# Side-chain changes in a nanobody modelled against bacterial arsenate reductase

Target, bacterial arsenate reductase: MSVTLYHNPACGTSRNVLAMIRAAGIEPVVVEYLKTPPTRAELDGLAARLVVPVRDLLRVRGTPYAELGLDDPALTDGQILDAIAAHPVLLNRPVVMTDQAARPCRPKEILFEILPQARPATP

Starting binder, a 116-residue nanobody (VHH): QLQLVESGGGLVQAGGSLRLSCTASGSVYTMGWFRQGPGKEREFVAYILVSSGSIYYADSVKGRFTISRDNAKNTLYLQMNSLKSEDTAVYYCAALEGEDEDILVWGKGTRVTVSS

This is the structural model for those sequences.
């Protein structure tokens, strides 16, 4: 089982999701995407696994989203991925990717939908 | 301070239907439903990303539950059809007020009991 976490350590949700994955006994590949930005090819791999629209990868607040006209519904997935590659701050976080599926996990409880083994054991 | 008020819970026979509603007092980034069954952890049911309109369902409810939103009333609905005894739970409305919020705001919950 391979798990990758696109992580921002300054974000509480991102830290919580990392802790939830580790609590399940899984050590994810942690990508601090602001320090080591994903390439367009890596974003293509992420997009291929997404169980949500590519637009859900976009972060609005505190980013150049508006300046880049990213609210335009006519934009293609490729144009959105190009924008994220050029401006990594646009990547919503955290994003969790397994071998089969990927999605943003905001709120953190959404993690269990793609990584059900991370759900706490029933007492 | 964002407030969420749920209604619509009750007792229903298996196979029946019930509609829950939740009204938010202010702007939300995400809004959705979680539930906690007897002796279980709170689990995700469905939610909407308000900016895009994207809707997500837990696998256990896909095809049976439908989420919808009335933007003018700032109200989220959960239509629950083909109810099963395992759907018995307290259903909580939950929301993130903004894109950078880490902590869900929770409603008080509304009880749904599905009798067999």
């Amino acid at each position: 089982m391979s798990v990758t976490l696109y992580h921002n350590p300054a974000c509480g949700t991102s830290r919580n999701v990392l802790a939830m994955i580790r609590a399940a006994g899984i050590e994810p590949v942690v990508v601090e995407y602001l320090k080591t930005p994903p390439t367009r090819a890596e974003l293509d791999g992420l997009a291929a696994r997404l169980v949500v629209p590519v637009r859900d990868l976009l972060r609005v607040r505190g980013t150049p989203y508006a300046e880049l006209g990213l609210d335009d519904p006519a934009l293609t997935d490729g144009q959105i991925l190009d924008a994220i590659a050029a401006h990594p701050v646009l990547l919503n976080r955290p994003v969790v990717m397994t071998d089969q599926a990927a999605r943003p996990c905001r709120p953190k409880e959404i993690l269990f939908e793609i990584l059900p083994q991370a759900r706490p054991a029933t007492p | 301070q964002l407030q969420l008020v749920e209604s619509g819970g009750g007792l229903v026979q298996a196979g029946g239907s019930l509609r829950l509603s939740c009204t938010a007092s202010g702007s939300v980034y995400t809004m959705g439903w979680f539930r906690q069954g007897p002796g279980k952890e709170r689990e995700f049911v469905a939610y909407i990303l308000v900016s895009s309109g994207s809707i997500y369902y837990a696998d256990s409810v896909k095809g049976r539950f439908t989420i919808s939103r009335d933007n003018a009333k700032n109200t989220l609905y959960l239509q629950m059809n083909s109810l099963k005894s395992e759907d018995t739970a307290v259903y909580y409305c939950a929301a993130l007020e903004g894109e950078d919020e880490d902590i869900l705001v929770w409603g008080k919950g509304t009880r749904v009991t599905v009798s067999s």

The modelled site on the target comprised helical residues G12, T13, D56, K108 to I110 and E113, strand residue R103, and loop residues V51 to P53, L58 to R61, N92, R93, R106, P107, R119 and T122. Residues are numbered sequentially along each chain, without an antibody numbering scheme.

All structures and binding effects described here were predicted by computation, and none was measured. Each candidate was compared with its parent, the best design up to that point. The first parent, the starting binder, could not be placed reliably on the target.

## S54->T

Owing to S54->T, in the binder's CDR2, the complex was predicted to weaken. Threonine kept the hydroxyl of serine and added a methyl branch next to the backbone. Neither design had a dependable pose, so contacts could not explain the difference. S54 was retained.

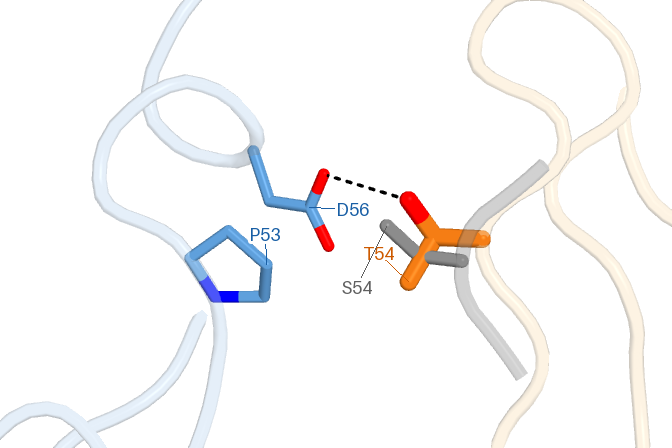
Binder change S54->T near target P53 and D56, with the old side chain in gray, the new one in orange and target residues in blue. In every panel, a dashed line is a polar contact in that particular model; some don't hold up in repeat predictions, and the text doesn't count them.

## E99->L

In terms of predicted binding, E99->L made the candidate inferior to the parent. The change replaced an acidic CDR3 side chain with a hydrophobic one. Placement was uncertain before and after, leaving no specific interaction to blame, and E99 was kept.

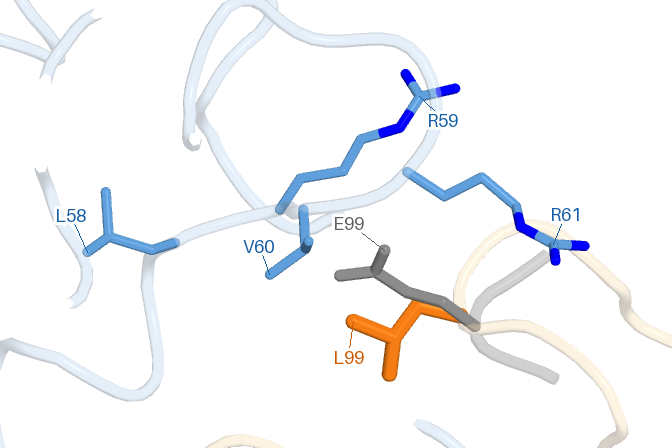
Binder change E99->L with target L58, R59, V60 and R61.

## L96->D

Adding L96->D to the binder was expected to make binding weaker. A short, charged side chain took the place of a nonpolar one at the start of CDR3. Loss of hydrophobic surface may have mattered, but no trustworthy pose supported that reading. The change was dropped.

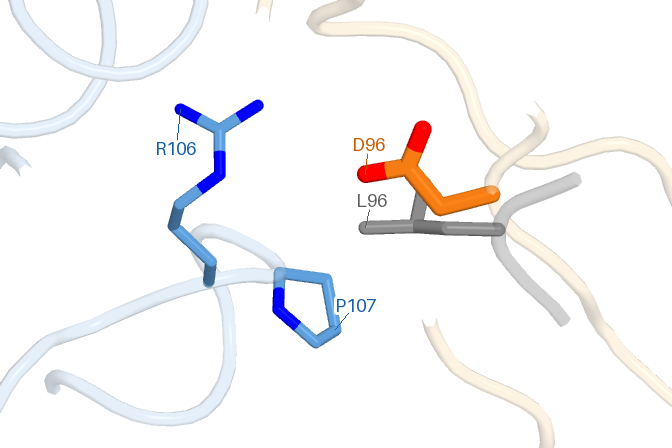
Binder change L96->D with target R106 and P107.

## L96->Q

The result for L96->Q was that predicted binding deteriorated. The pose again remained unresolved. Because neutral glutamine and charged aspartate both fell short of leucine, the likelier shared cause was the loss of nonpolar character. The parent kept L96.

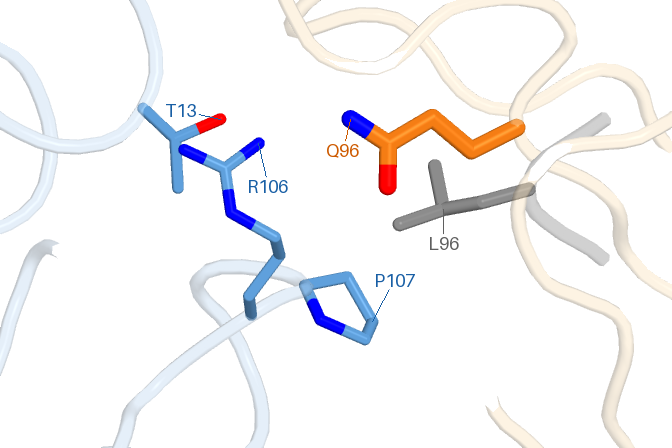
Binder change L96->Q with target T13, R106 and P107.

## L104->A

L104->A, near the end of the binder's CDR3, disfavored binding in the model. Alanine preserved the nonpolar character but removed most of the side chain available for packing. With neither design convincingly docked, the structural cause stayed open, and L104 was retained.

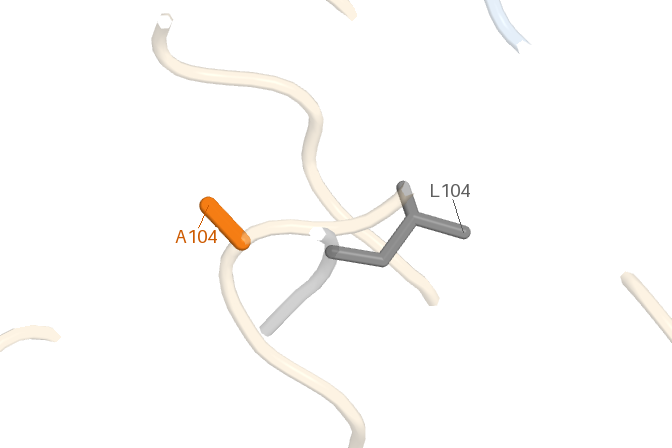
Binder change L104->A, with the old binder laid onto the new pose and no target residue near enough to draw.

## T30->L

When T30->L was assessed, the candidate far outperformed the parent in predicted binding. The binder now adopted a well-defined pose, in which L30 of CDR1 rested against target P107. A proline ring offers a nonpolar surface, which leucine probably covered better than the shorter, polar threonine could. The parent's uncertain pose prevented a direct comparison of contacts. This candidate became the parent.

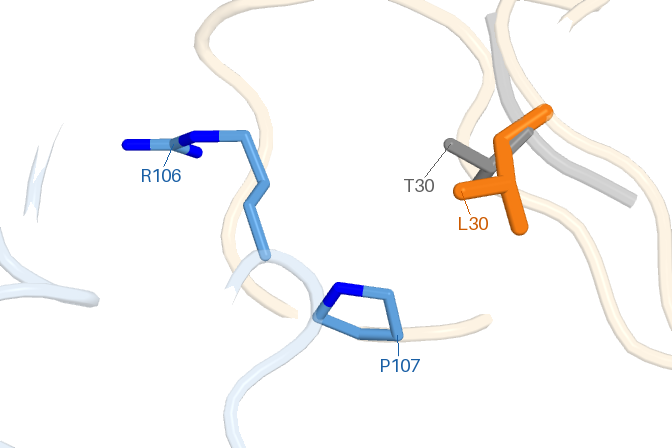
Binder change T30->L with target R106 and P107.

## E101->S

Owing to E101->S, the modelled complex strengthened. This CDR3 residue formed a hydrogen bond to target R106 through its backbone both before and after, so the interaction did not require the glutamate side chain. Elsewhere, binder D102 lost its packing against target T13.

These contacts did not account for the gain. One possibility was that serine eased repulsion within the binder's acidic stretch from E99 to D102, by removing a charge that had no steady partner on the target. The change was carried forward together with T30->L.

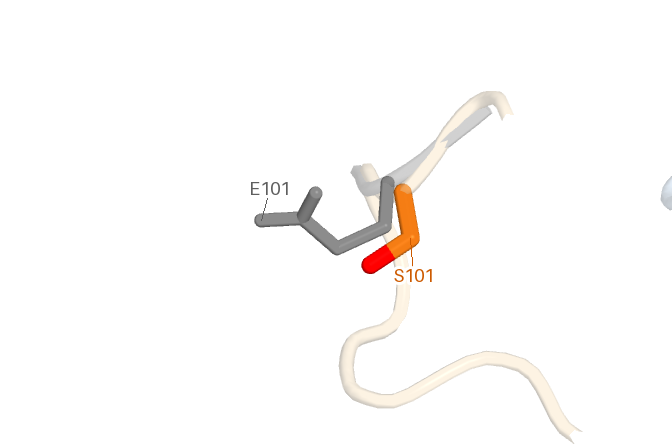
Binder change E101->S, with no target residue near enough to draw.

## S54->Y

In terms of binding the target, S54->Y was predicted to leave the candidate far inferior to the parent. Binder S54 had formed a hydrogen bond with target D56, whereas the tyrosine variant had no reliable pose. Tyrosine also carries a hydroxyl, but at the far end of a bulky ring, which probably could not fit where serine met the carboxylate. S54 was kept.

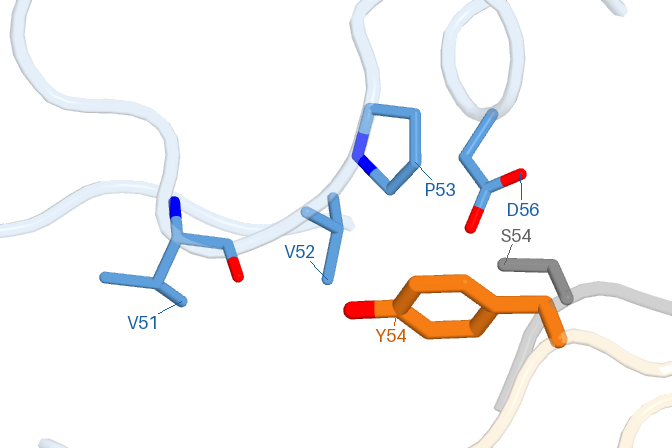
Binder change S54->Y with target V51, V52, P53 and D56.

## D100->Y

Introducing D100->Y was expected to make binding much weaker. In the parent, this CDR3 aspartate formed salt bridges with target R59, R61 and R93. With tyrosine, the binder's placement became uncertain. A large neutral ring was presumably a poor substitute for a compact negative charge among clustered arginines, and the change was discarded.

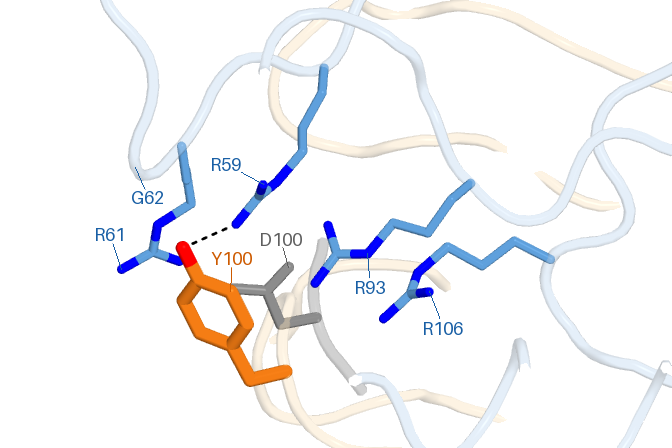
Binder change D100->Y with target R59, R61, G62, R93 and R106.

## S54->A

For S54->A, the finding was that computed binding deteriorated sharply. The hydrogen bond to target D56 disappeared, and alanine made no persistent contact with the target. Binder Y56 gained a hydrogen bond to target D56 but no longer lay against target R103 and E113, while binder Y47 also lost its packing with R103.

Removing a hydroxyl thus appeared to disturb the neighboring aromatic contacts. Since threonine and tyrosine had also fared worse, the position seemed to need a hydroxyl on a small, unbranched side chain. The parent was unchanged.

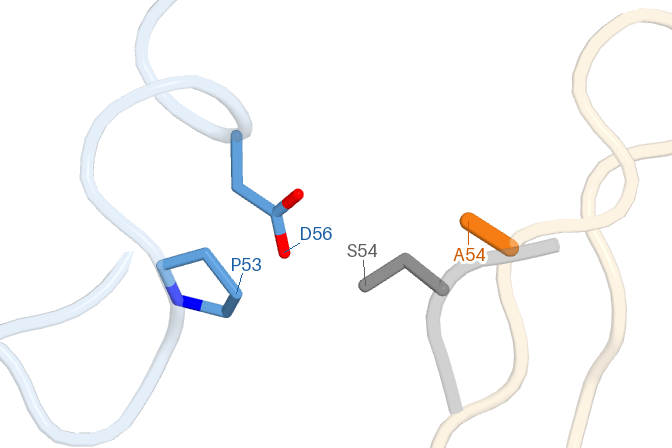
Binder change S54->A with target P53 and D56.

## D100->M

D100->M, within the binder's CDR3, strongly disfavored predicted binding. Methionine could not reproduce the salt bridges to target R59, R61 and R93, and no dependable pose emerged. A flexible side chain had now fared poorly here, as had a rigid aromatic one, pointing to the missing negative charge as the common cause. D100 was retained.

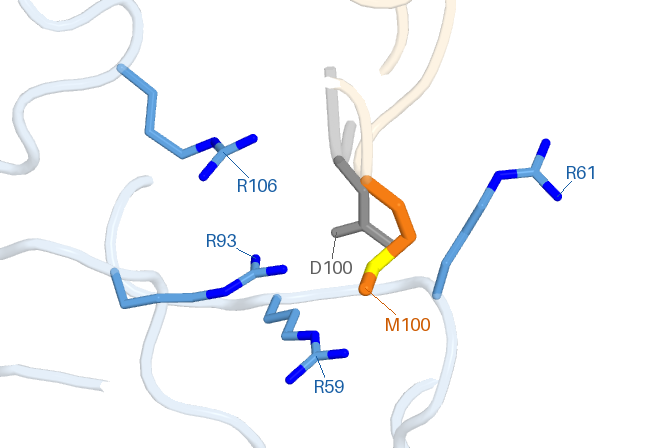
Binder change D100->M with target R59, R61, R93 and R106.

## Y47->F

On assessment of Y47->F, the candidate underperformed the parent in modelled binding. Binder Y47, at the edge of CDR2, had hydrogen-bonded to target R103 and packed against both R103 and I110. Phenylalanine kept only the I110 contact. As with S54->A, binder Y56 exchanged its packing on target R103 and E113 for a hydrogen bond to target D56.

The ring alone therefore seemed sufficient for the isoleucine, while the hydroxyl probably helped hold R103 against the binder's tyrosines. Y47 was kept.

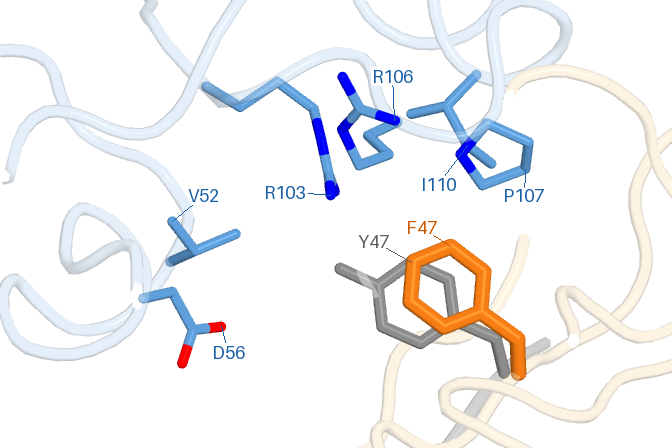
Binder change Y47->F with target V52, D56, R103, R106, P107 and I110.

## E99->L in the T30->L/E101->S parent

Owing to E99->L, the complex was predicted to weaken greatly. In this parent, binder E99 lay along target R59 and V60, hydrogen-bonded to the backbone of V60 and R61, and used its own backbone to bond with target R106. The leucine variant could not be placed with confidence.

A leucine side chain cannot accept hydrogen bonds from backbone amides, so a lost hold on this target loop was a plausible cause. The direction matched that of the same change in the starting binder, and E99 again stayed.

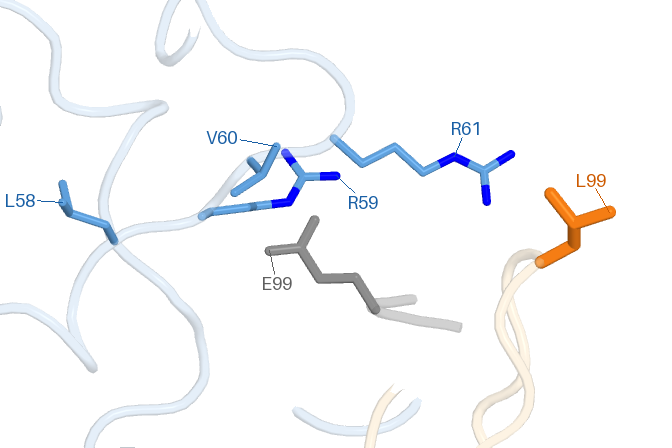
Binder change E99->L, with the variant laid onto the parent's pose beside target L58, R59, V60 and R61.

## L96->W

With respect to predicted binding, L96->W made the candidate far inferior to the parent. Binder L96 had nestled against target R106 and P107, and tryptophan left the pose unresolved. The indole was probably too large for that space. Together with the earlier aspartate and glutamine variants, this suggested a need for both nonpolar character and moderate size. The change was not adopted.

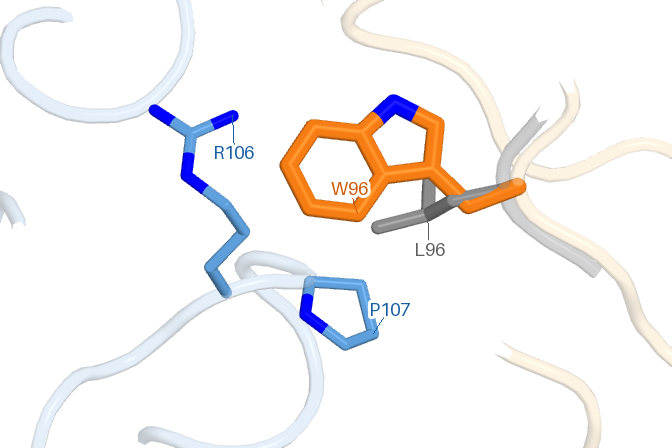
Binder change L96->W, with the variant laid onto the parent's pose beside target R106 and P107.

## L49->S

Adding L49->S to the binder was expected to make binding much weaker. L49, in CDR2, had only grazed target D56, yet the serine variant lacked a reliable pose. So slight a contact did not explain so large an effect. Leucine may instead have supported the shape of CDR2 or its packing against the rest of the binder. L49 was retained.

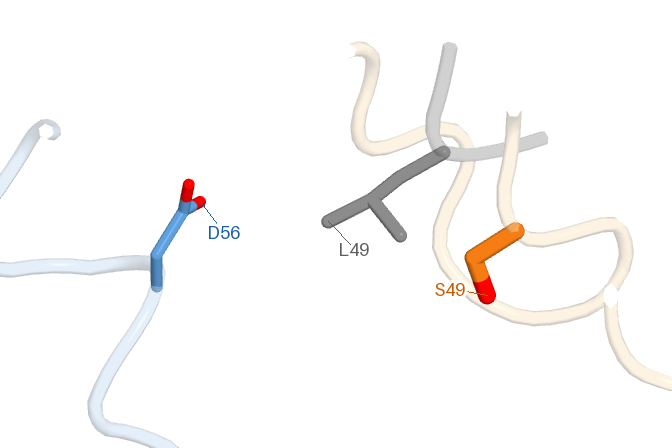
Binder change L49->S with target D56.

## D102->L

The outcome for D102->L was that predicted binding deteriorated severely. In the parent, D102 of CDR3 sat against target G12, hydrogen-bonded to the backbone and side chain of target T13, and formed a salt bridge with target R106. With leucine, the binder had no well-defined placement. Leucine branches much as aspartate does but offers neither charge nor hydrogen-bond acceptors, so the carboxylate was probably what this site required. D102 was kept.

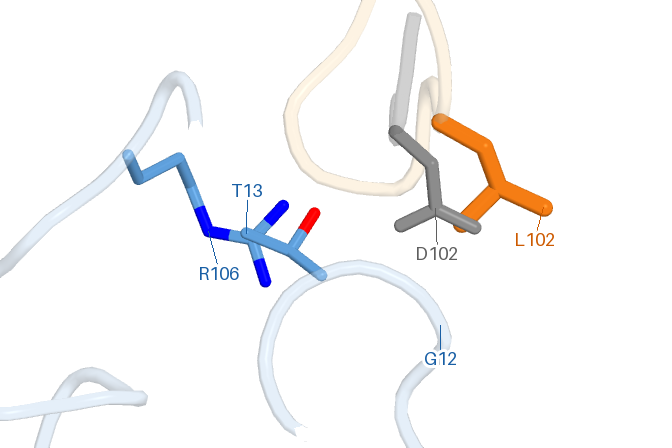
Binder change D102->L, with the variant laid onto the parent's pose beside target G12, T13 and R106.

## T30->L/E101->S and the preferences of the target

The best design in the series carried T30->L/E101->S. It ranked far above the starting binder in predicted binding, and its interface was modelled with confidence.

Final binder: QLQLVESGGGLVQAGGSLRLSCTASGSVYLMGWFRQGPGKEREFVAYILVSSGSIYYADSVKGRFTISRDNAKNTLYLQMNSLKSEDTAVYYCAALEGEDSDILVWGKGTRVTVSS

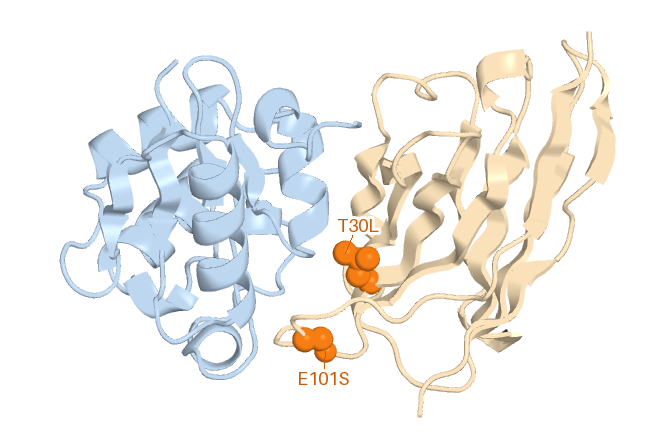
The whole final complex, with the target in pale blue, the binder in pale orange and the side chains changed by T30->L/E101->S as orange spheres.

The predictions favored acidic CDR3 side chains wherever the target supplied a partner. Binder D100 met target R59, R61 and R93, binder E99 held the backbone of target V60 and R61, and binder D102 linked target T13 and R106. At binder position 101, which bonded through its backbone, serine was preferred to glutamate.

Around target P107, the predictions favored medium-sized aliphatic side chains, supplied by binder L30, L96 and L104. Binder F34 packed against target E109, and binder F44 against target I110 and E113, although neither phenylalanine was varied.

In and beside CDR2, the preferred residues were serine at 54 for target D56, tyrosine at 47 for target R103 and I110, and leucine at 49, possibly for structural support. Binder Y56, also unvaried, covered target V51, V52, R103 and E113.

The predictions argued against hydrophobic replacements for binder E99, D100 or D102, polar or oversized residues at 96, and shortening L49 or L104. They likewise disfavored adding bulk at 54 and removing the hydroxyl from either S54 or Y47.